User: The target is a YgiT-type zinc finger domain-containing protein from a marine sediment metagenome. Where does this 93-residue minibinder sit on it?

Target: MSQNKYCPICDSQELQIVTIAETFTNRAGEEIKMDNYEYTLCSECDLEFVTAKQARHNEEEYAKGSPR

Starting binder: SSAAFDFLADLLDQPGKYAKSPKKLGRNIAWAAELVLDEVDDELPEEKEKKYRRFLRKTKEIFEGAGDDPEAIEEAIEKFKELLDEFIEELNN

Predicted starting complex, target first:
Amino acid sequence: MSQNKYCPICDSQELQIVTIAETFTNRAGEEIKMDNYEYTLCSECDLEFVTAKQARHNEEEYAKGSPR
Amino acid sequence: SSAAFDFLADLLDQPGKYAKSPKKLGRNIAWAAELVLDEVDDELPEEKEKKYRRFLRKTKEIFEGAGDDPEAIEEAIEKFKELLDEFIEELNN
Repeated sequence: MSQNKYCPICDSQELQIVTIAETFTNRAGEEIKMDNYEYTLCSECDLEFVTAKQARHNEEEYAKGSPR
Repeated sequence: SSAAFDFLADLLDQPGKYAKSPKKLGRNIAWAAELVLDEVDDELPEEKEKKYRRFLRKTKEIFEGAGDDPEAIEEAIEKFKELLDEFIEELNN
């Protein structure tokens, strides 16, 4: 699903792509750090969401940080 | 081994842990929803988008209604659990 043109709640085109460092805890209790977790911010309604392309990107980056 | 699915499982299992920082919940929940939608191949993209939009709107309403009170945020996580079940059920029918 390609939804990066419009905010899914308010249909605004005022979207910003944001990249941040993020930490996740896996089921073993280990912390996995991602330096480039990517999401989209709607500046009209302040929704933070992830597009389908960003979801795949984040999966790939998480896999790189995971030891196995 | 998806971080988004591990996040959802942890959120539902330990709501008090996440009640302290509810802002991050929105984007991580959206990430998990996109992965769930990606696994469903038998629906039109337009129908998937409608379900995604409704899910995100209801999620945002639930957590905004709780404000910053940890007890209210824990209650919001319980409401979110029901919303998530509904979202998944709609995609598997």

Model: Binder helix 3 covers a largely hydrophobic patch around target F24, Y37, F49, V50 and A55, bordered by acidic E22 and E48. Helix 4 meets target P8 and I9, and helix 1 reaches target Y62. All structures and effects here are computed, not measured, with each effect resting on a prediction model's assessment of the interface.

Each round mutates the best design so far, and mutations carry forward only where I say so. Mutated positions belong to the binder, and the residues they touch belong to the target.

User: Round 1 makes E to W at position 34, Y to I at 52 and K to R at 60. E34 touches T51, A52 and A55; Y52 touches Q3, P8 and V50; K60 touches I9, C45 and L47. Does binding improve or worsen?

Model: It is predicted to worsen. W34 hydrogen-bonds to the V50 backbone, but I52 loses the tyrosine's contacts, which may outweigh that gain.

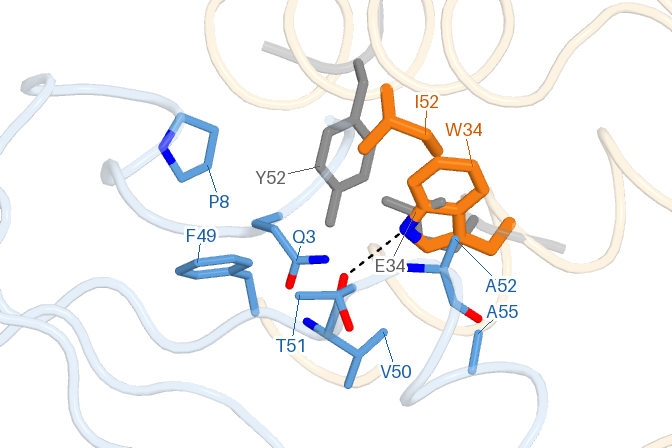
E to W at position 34 and Y to I at 52 near target P8 and V50, with old side chains gray, new ones orange and target residues blue. Throughout, dashed lines are the polar contacts of just the one model drawn; the text counts only contacts that most of the models share.

User: Round 2 pairs W to F at position 31 with K to R at 60. W31 lies among F24, Y37, V50, A55 and N58, hydrogen-bonding to the A55 backbone. Is this an improvement or a liability?

Model: A large predicted liability. No reliable pose emerges, so contacts cannot explain it.

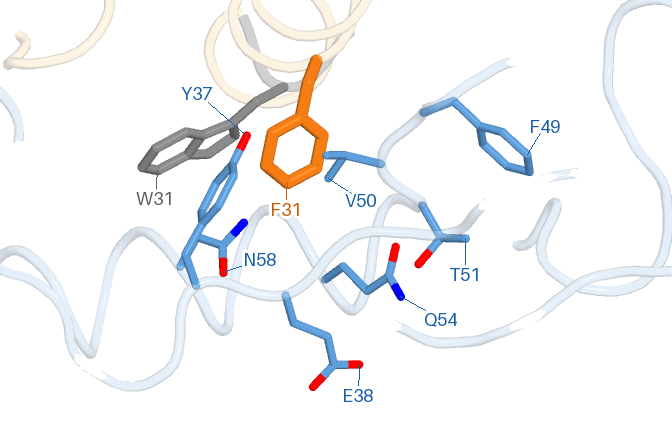
W to F at position 31, overlaid on the earlier pose near target Y37 and V50.

User: Does affinity improve with W to Y at position 31, Y to D at 52 and R to H at 57? R57 rests against I9.

Model: No, predicted affinity drops sharply, and the binder's placement becomes uncertain. Changing three contact residues together may remove too much packing.

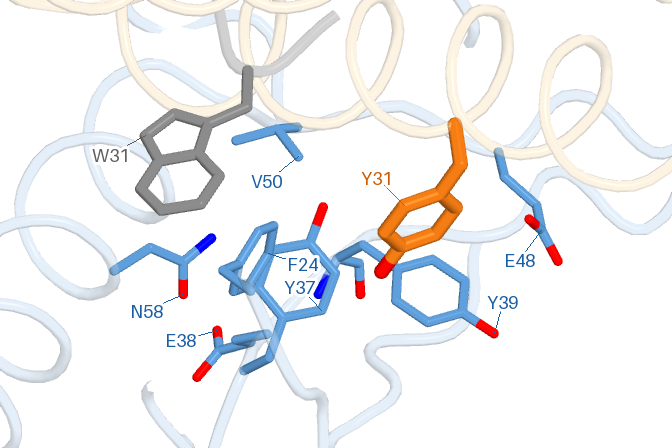
W to Y at position 31, overlaid on the earlier pose near target F24 and Y37.

User: Round 4 makes K to R at position 24 and L to I at 44. K24 grazes E22, and L44 has no stable partner. Is binding better or worse?

Model: Worse, in the prediction. R24 gains a salt bridge to E22 and a hydrogen bond to the T23 backbone, while I44 brushes M1. Binder Y52 loses its bond to V50, but the contacts offer no clear explanation.

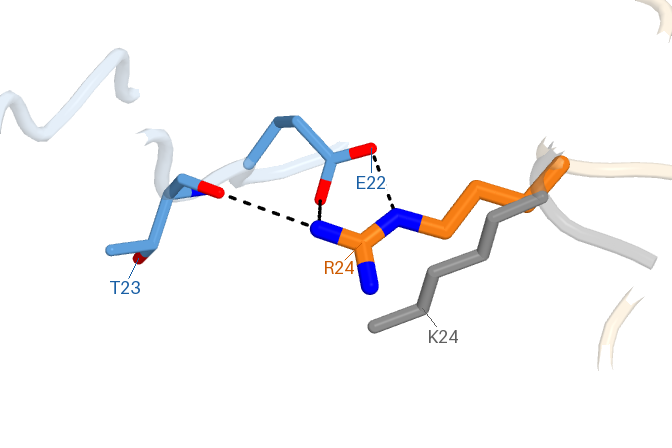
K to R at position 24 beside target E22 and T23.

User: Do A to S at position 30, W to F at 31 and Y to F at 52 help or hurt? A30 sits against F49.

Model: They hurt predicted binding badly. S30 bonds to the V50 backbone, but F31 loses F24 and the A55 hydrogen bond, and F52 has no lasting contact. The losses probably dominate.

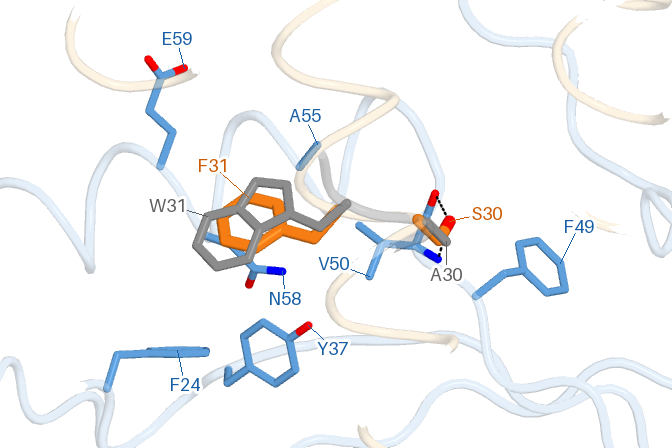
W to F at position 31 and A to S at 30 near target Y37, F49 and V50.

User: Round 6 pairs A to S at position 30 with P to D at 45, a loop residue without a regular partner. Does affinity rise?

Model: No, modelled affinity falls. S30 again bonds to the V50 backbone while binder Y52 loses its own bond there, so the two hydroxyls may compete.

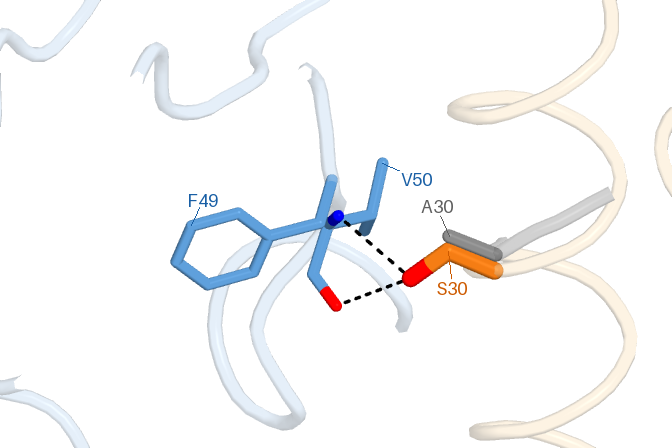
A to S at position 30 beside target F49 and V50.

User: Round 7 combines K to R at position 24, E to Q at 34 and K to R at 60, whose present neighbours include E22, T51 and I9 respectively. Does binding improve or worsen?

Model: Predicted binding improves, and all three carry forward. R24 bonds to E22 and T23, R60 retains I9 and C45, and Q34 adds hydrogen bonds to target Q3 and the V50 backbone. An amide can donate hydrogen bonds where a carboxylate cannot, which plausibly helps, though no mutation is tested alone.

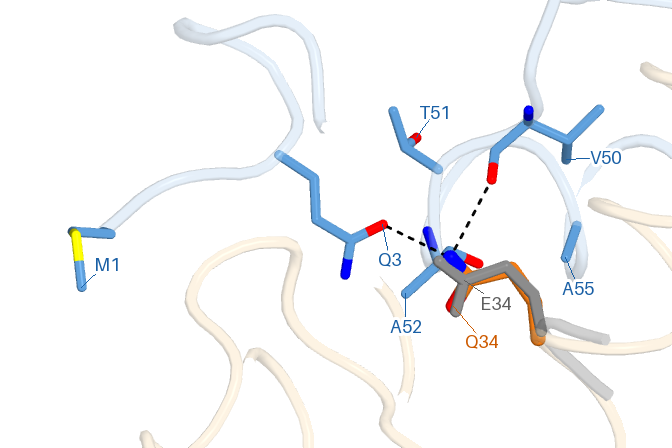
E to Q at position 34 among target Q3, V50 and A52.

User: Are A to P at position 9, E to Y at 43 and E to H at 49 a benefit or a liability? A9 has no consistent contact, E43 bonds to the target's S2 backbone, and E49 touches M1.

Model: A severe predicted liability, leaving no dependable pose. Proline may disrupt helix 1, and the others may loosen the hold on the target's N-terminus.

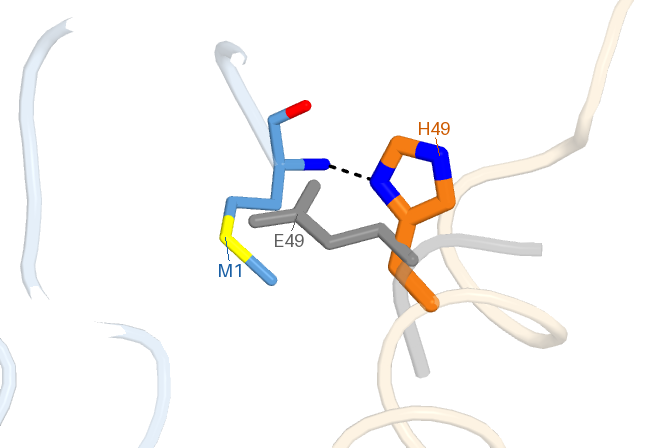
E to H at position 49 near target M1.

User: Round 9 pairs W to F at position 31, in the hydrophobic patch, with D to L at 38, which lacks a stable contact. Does affinity improve?

Model: No, computed affinity falls steeply. L38 reaches A55 and R56, but F31 retains only F24, Y37 and N58, apparently filling the patch poorly in this variant.

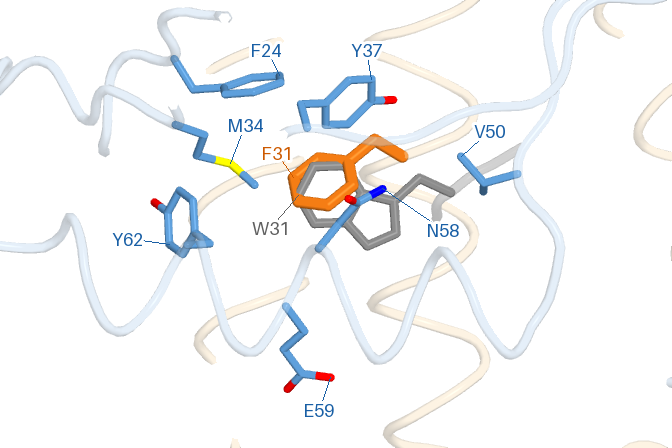
W to F at position 31 near target F24, Y37 and N58.

User: Do R to K at position 24 and L to D at 56 strengthen or weaken binding? R24 holds E22 and T23, and L56 leans on P8.

Model: They greatly weaken predicted binding, with no trustworthy pose. Placing a charge against nonpolar P8 is a plausible cost, though losing arginine may contribute.

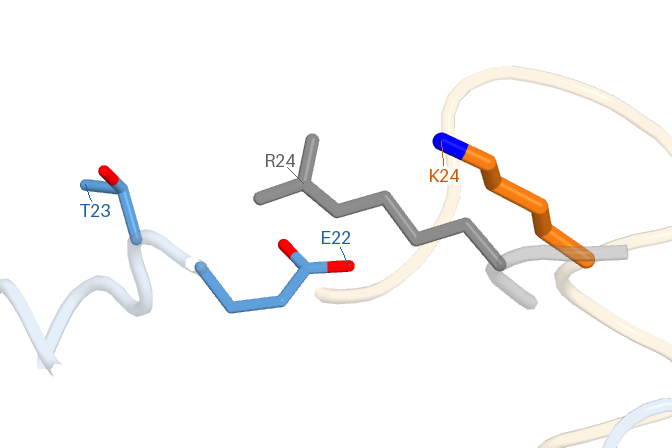
R to K at position 24 near target E22 and T23.

User: Round 11 makes D to R at position 6, V to S at 40 and Y to K at 52. The originals hydrogen-bond to Y62, R56 and V50 respectively, V40 through its backbone. Is this a help or a hindrance?

Model: A major predicted hindrance, and the pose is unresolved. Losing the aromatic ring against target P8 is one possible cause.

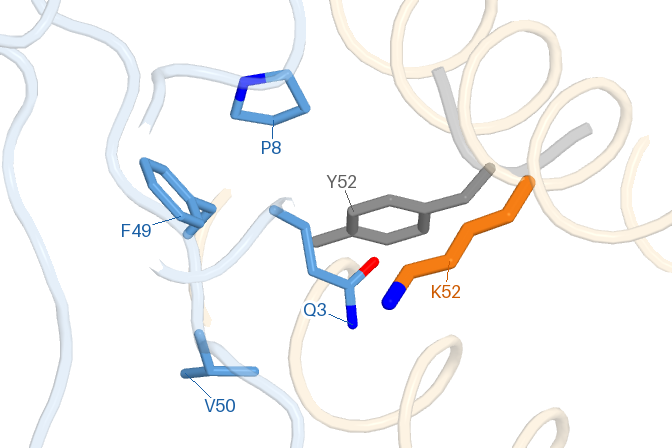
Y to K at position 52 near target P8 and V50.

User: Does affinity rise with R to T at position 27, A to M at 30 and E to W at 43? R27 forms salt bridges with E22 and E48 and lies against Y37 and Y39; A30 touches F49, and E43 target S2.

Model: No, expected affinity is far lower. T27 hydrogen-bonds to E48 and M30 still meets F49, but both salt bridges vanish and W43 disengages. The lost charge pairing probably matters.

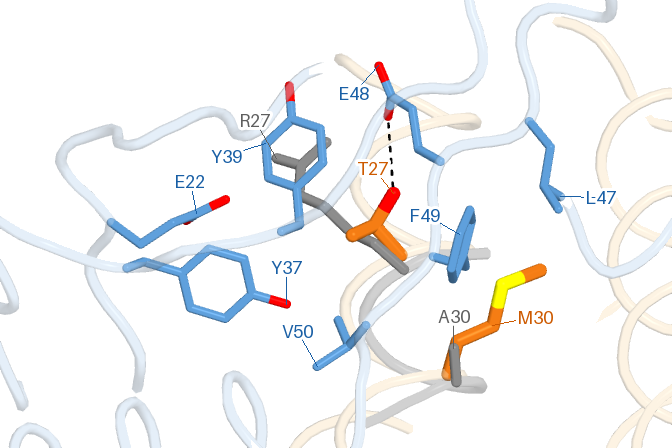
R to T at position 27 and A to M at 30 near target E22, E48 and F49.

User: Round 13 makes G to N at position 26 and W to F at 31. G26 skims E48, while W31 fills the hydrophobic patch and bonds to A55. Does binding improve or worsen?

Model: It improves in the prediction, and both join the best design so far. N26 still only skims E48. F31 gives up M34 and the A55 hydrogen bond but keeps the remaining packing, and the binder's N-terminus gains contacts with E59 and Y62. Since earlier F31 variants fare much worse, its fit seems to depend on the surrounding sequence; the contacts don't reveal what N26 contributes.

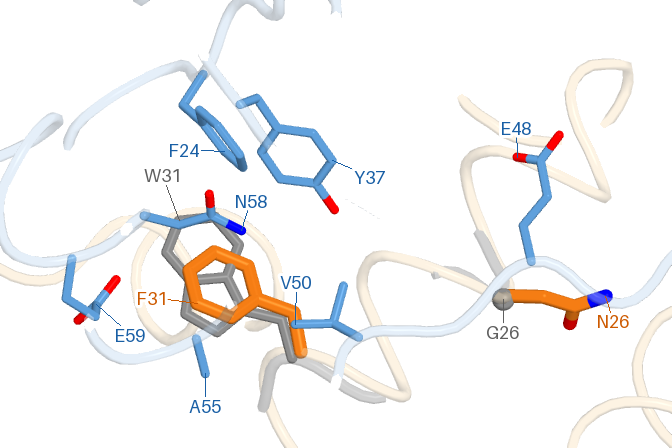
W to F at position 31 and G to N at 26 near target F24, Y37 and E48.

User: Are F to W at position 31 and R to K at 60 a gain or a liability? F31 occupies the patch, and R60 touches I9.

Model: A predicted liability. W31 hydrogen-bonds to A55 and E59, and K60 regains L47, but the binder's new N-terminal contacts disappear. Local gains may come at a cost elsewhere.

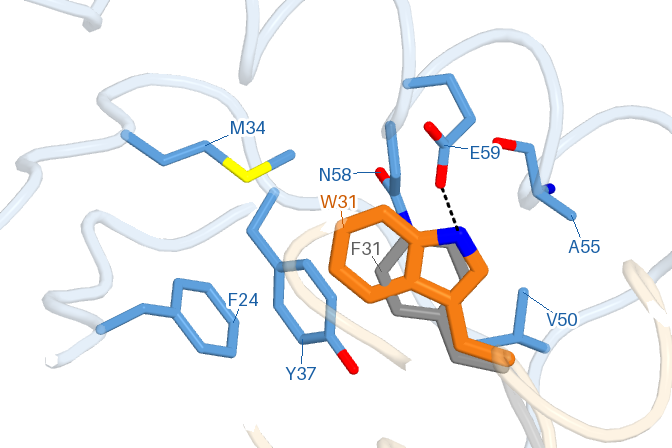
F to W at position 31 near target M34, A55 and E59.

User: Round 15 makes K to E at position 17, R to M at 24 and E to R at 39. K17 bonds to T25, R24 to E22 and T23, and E39 grazes A52 and R56. Does affinity improve?

Model: No, predicted affinity drops greatly. E17 keeps T25 and R39 brushes E59, while M24 trades its polar bonds for packing against F24. That trade likely suits this acidic edge poorly.

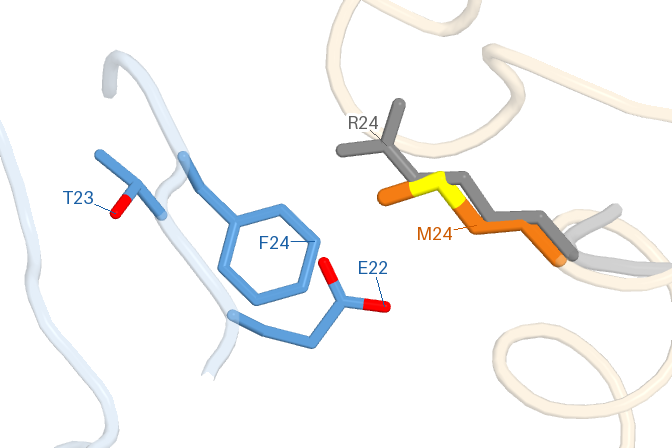
R to M at position 24 near target E22, T23 and F24.

User: Is binding better or worse with K to M at position 17 and D to E at 42? K17 bonds to T25; D42 bonds to Q3, T51, A52 and K53 and touches N4.

Model: Far worse, as modelled. Neither new residue holds a contact, and the binder shifts. Methionine's side chain cannot replace lysine's hydrogen bond, and glutamate may be too long for aspartate's network despite the same charge.

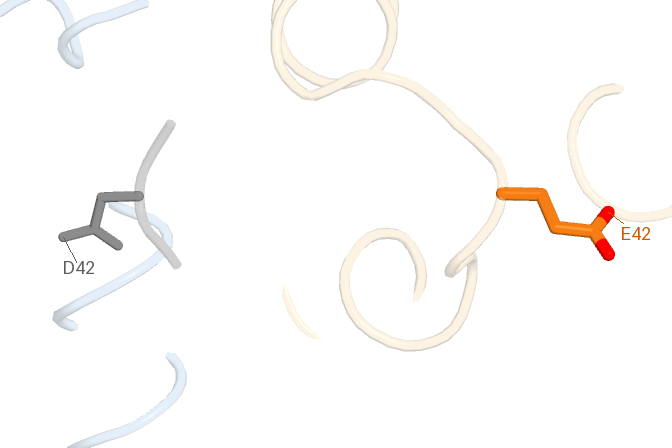
D to E at position 42, with the old binder overlaid on the new pose.

User: Round 17 makes A to M at position 3 and A to I at 4. Both backbones bond to E59, and A3 touches F24 and Y62. Does this help or hurt?

Model: It hurts predicted binding greatly. M3 keeps the packing, but I4 disengages and both bonds go. Bulkier side chains may keep the helix tip from approaching E59.

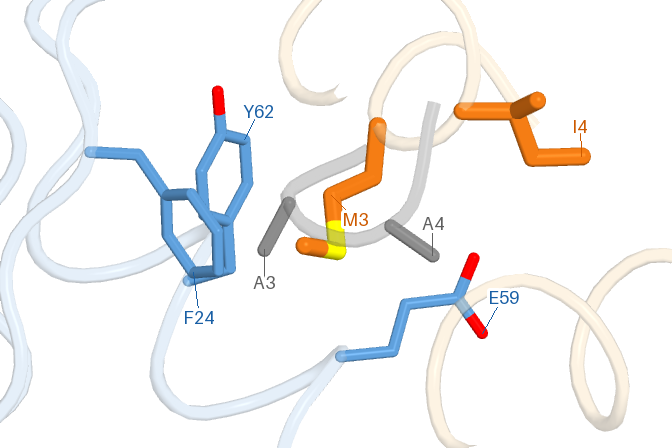
A to M at position 3 and A to I at 4 near target F24, E59 and Y62.

User: Does affinity increase with E to D at position 43, L to E at 44 and L to D at 56? E43 bonds to target M1 and S2, L44 touches Q3, and L56 touches P8.

Model: No, computed affinity falls sharply. All three lose their contacts. Aspartate may be too short at 43, and acids probably replace leucine packing poorly.

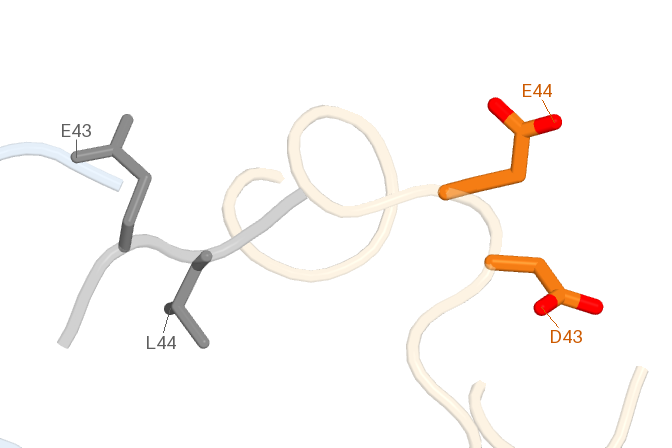
E to D at position 43 and L to E at 44, with the old binder overlaid on the new pose.

User: Round 19 makes D to Q at position 10, E to Q at 43 and Y to F at 52. D10 grazes T25, E43 holds target M1 and S2, and Y52 meets P8 and V50. Does binding improve or worsen?

Model: Predicted binding worsens. Q10 settles against T25 and F52 keeps P8, but the hydroxyl's bond to V50 is gone and Q43 lets go. Either loss could be responsible.

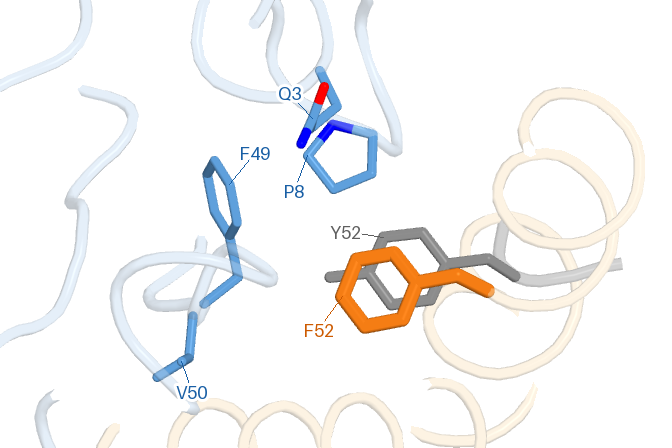
Y to F at position 52 near target P8 and V50.

User: Which design is best overall, and what does this target want?

Model: The round 13 design, with a confident interface and far better predicted binding than the start. It carries K to R at position 24, G to N at 26, W to F at 31, E to Q at 34 and K to R at 60.

Final binder: SSAAFDFLADLLDQPGKYAKSPKRLNRNIAFAAQLVLDEVDDELPEEKEKKYRRFLRKTREIFEGAGDDPEAIEEAIEKFKELLDEFIEELNN

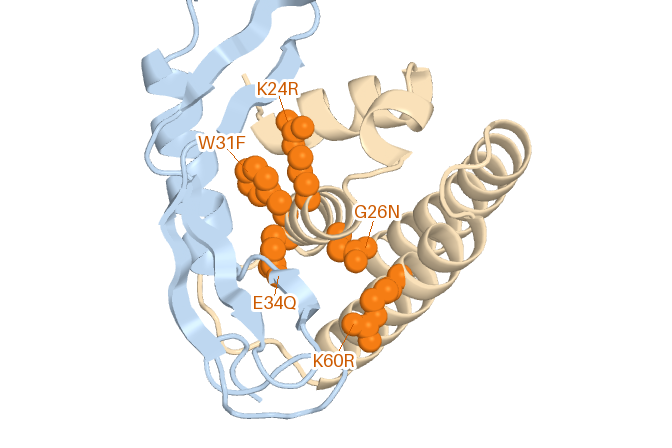
The final complex, with the target pale blue, the binder pale orange and the changed side chains as orange spheres.

Because mutations come in groups, individual preferences are inferences. On binder helix 3, the predictions favor arginines at 24 and 27 facing the target's acidic edge, alanine at 30, an aromatic at 31 and glutamine at 34 for bonding to the target backbone. Phenylalanine at 31 comes out ahead only alongside binder N26.

Around that core, they favor small residues at binder positions 3 and 4, D42 and E43 hydrogen-bonding to the target's N-terminal stretch, and Y52 and L56 against target P8, with the tyrosine hydroxyl reaching V50. They disfavor charges at 52 or 56, bulk at the tip of helix 1, serine at 30, and changing the length of the acids at 42 and 43.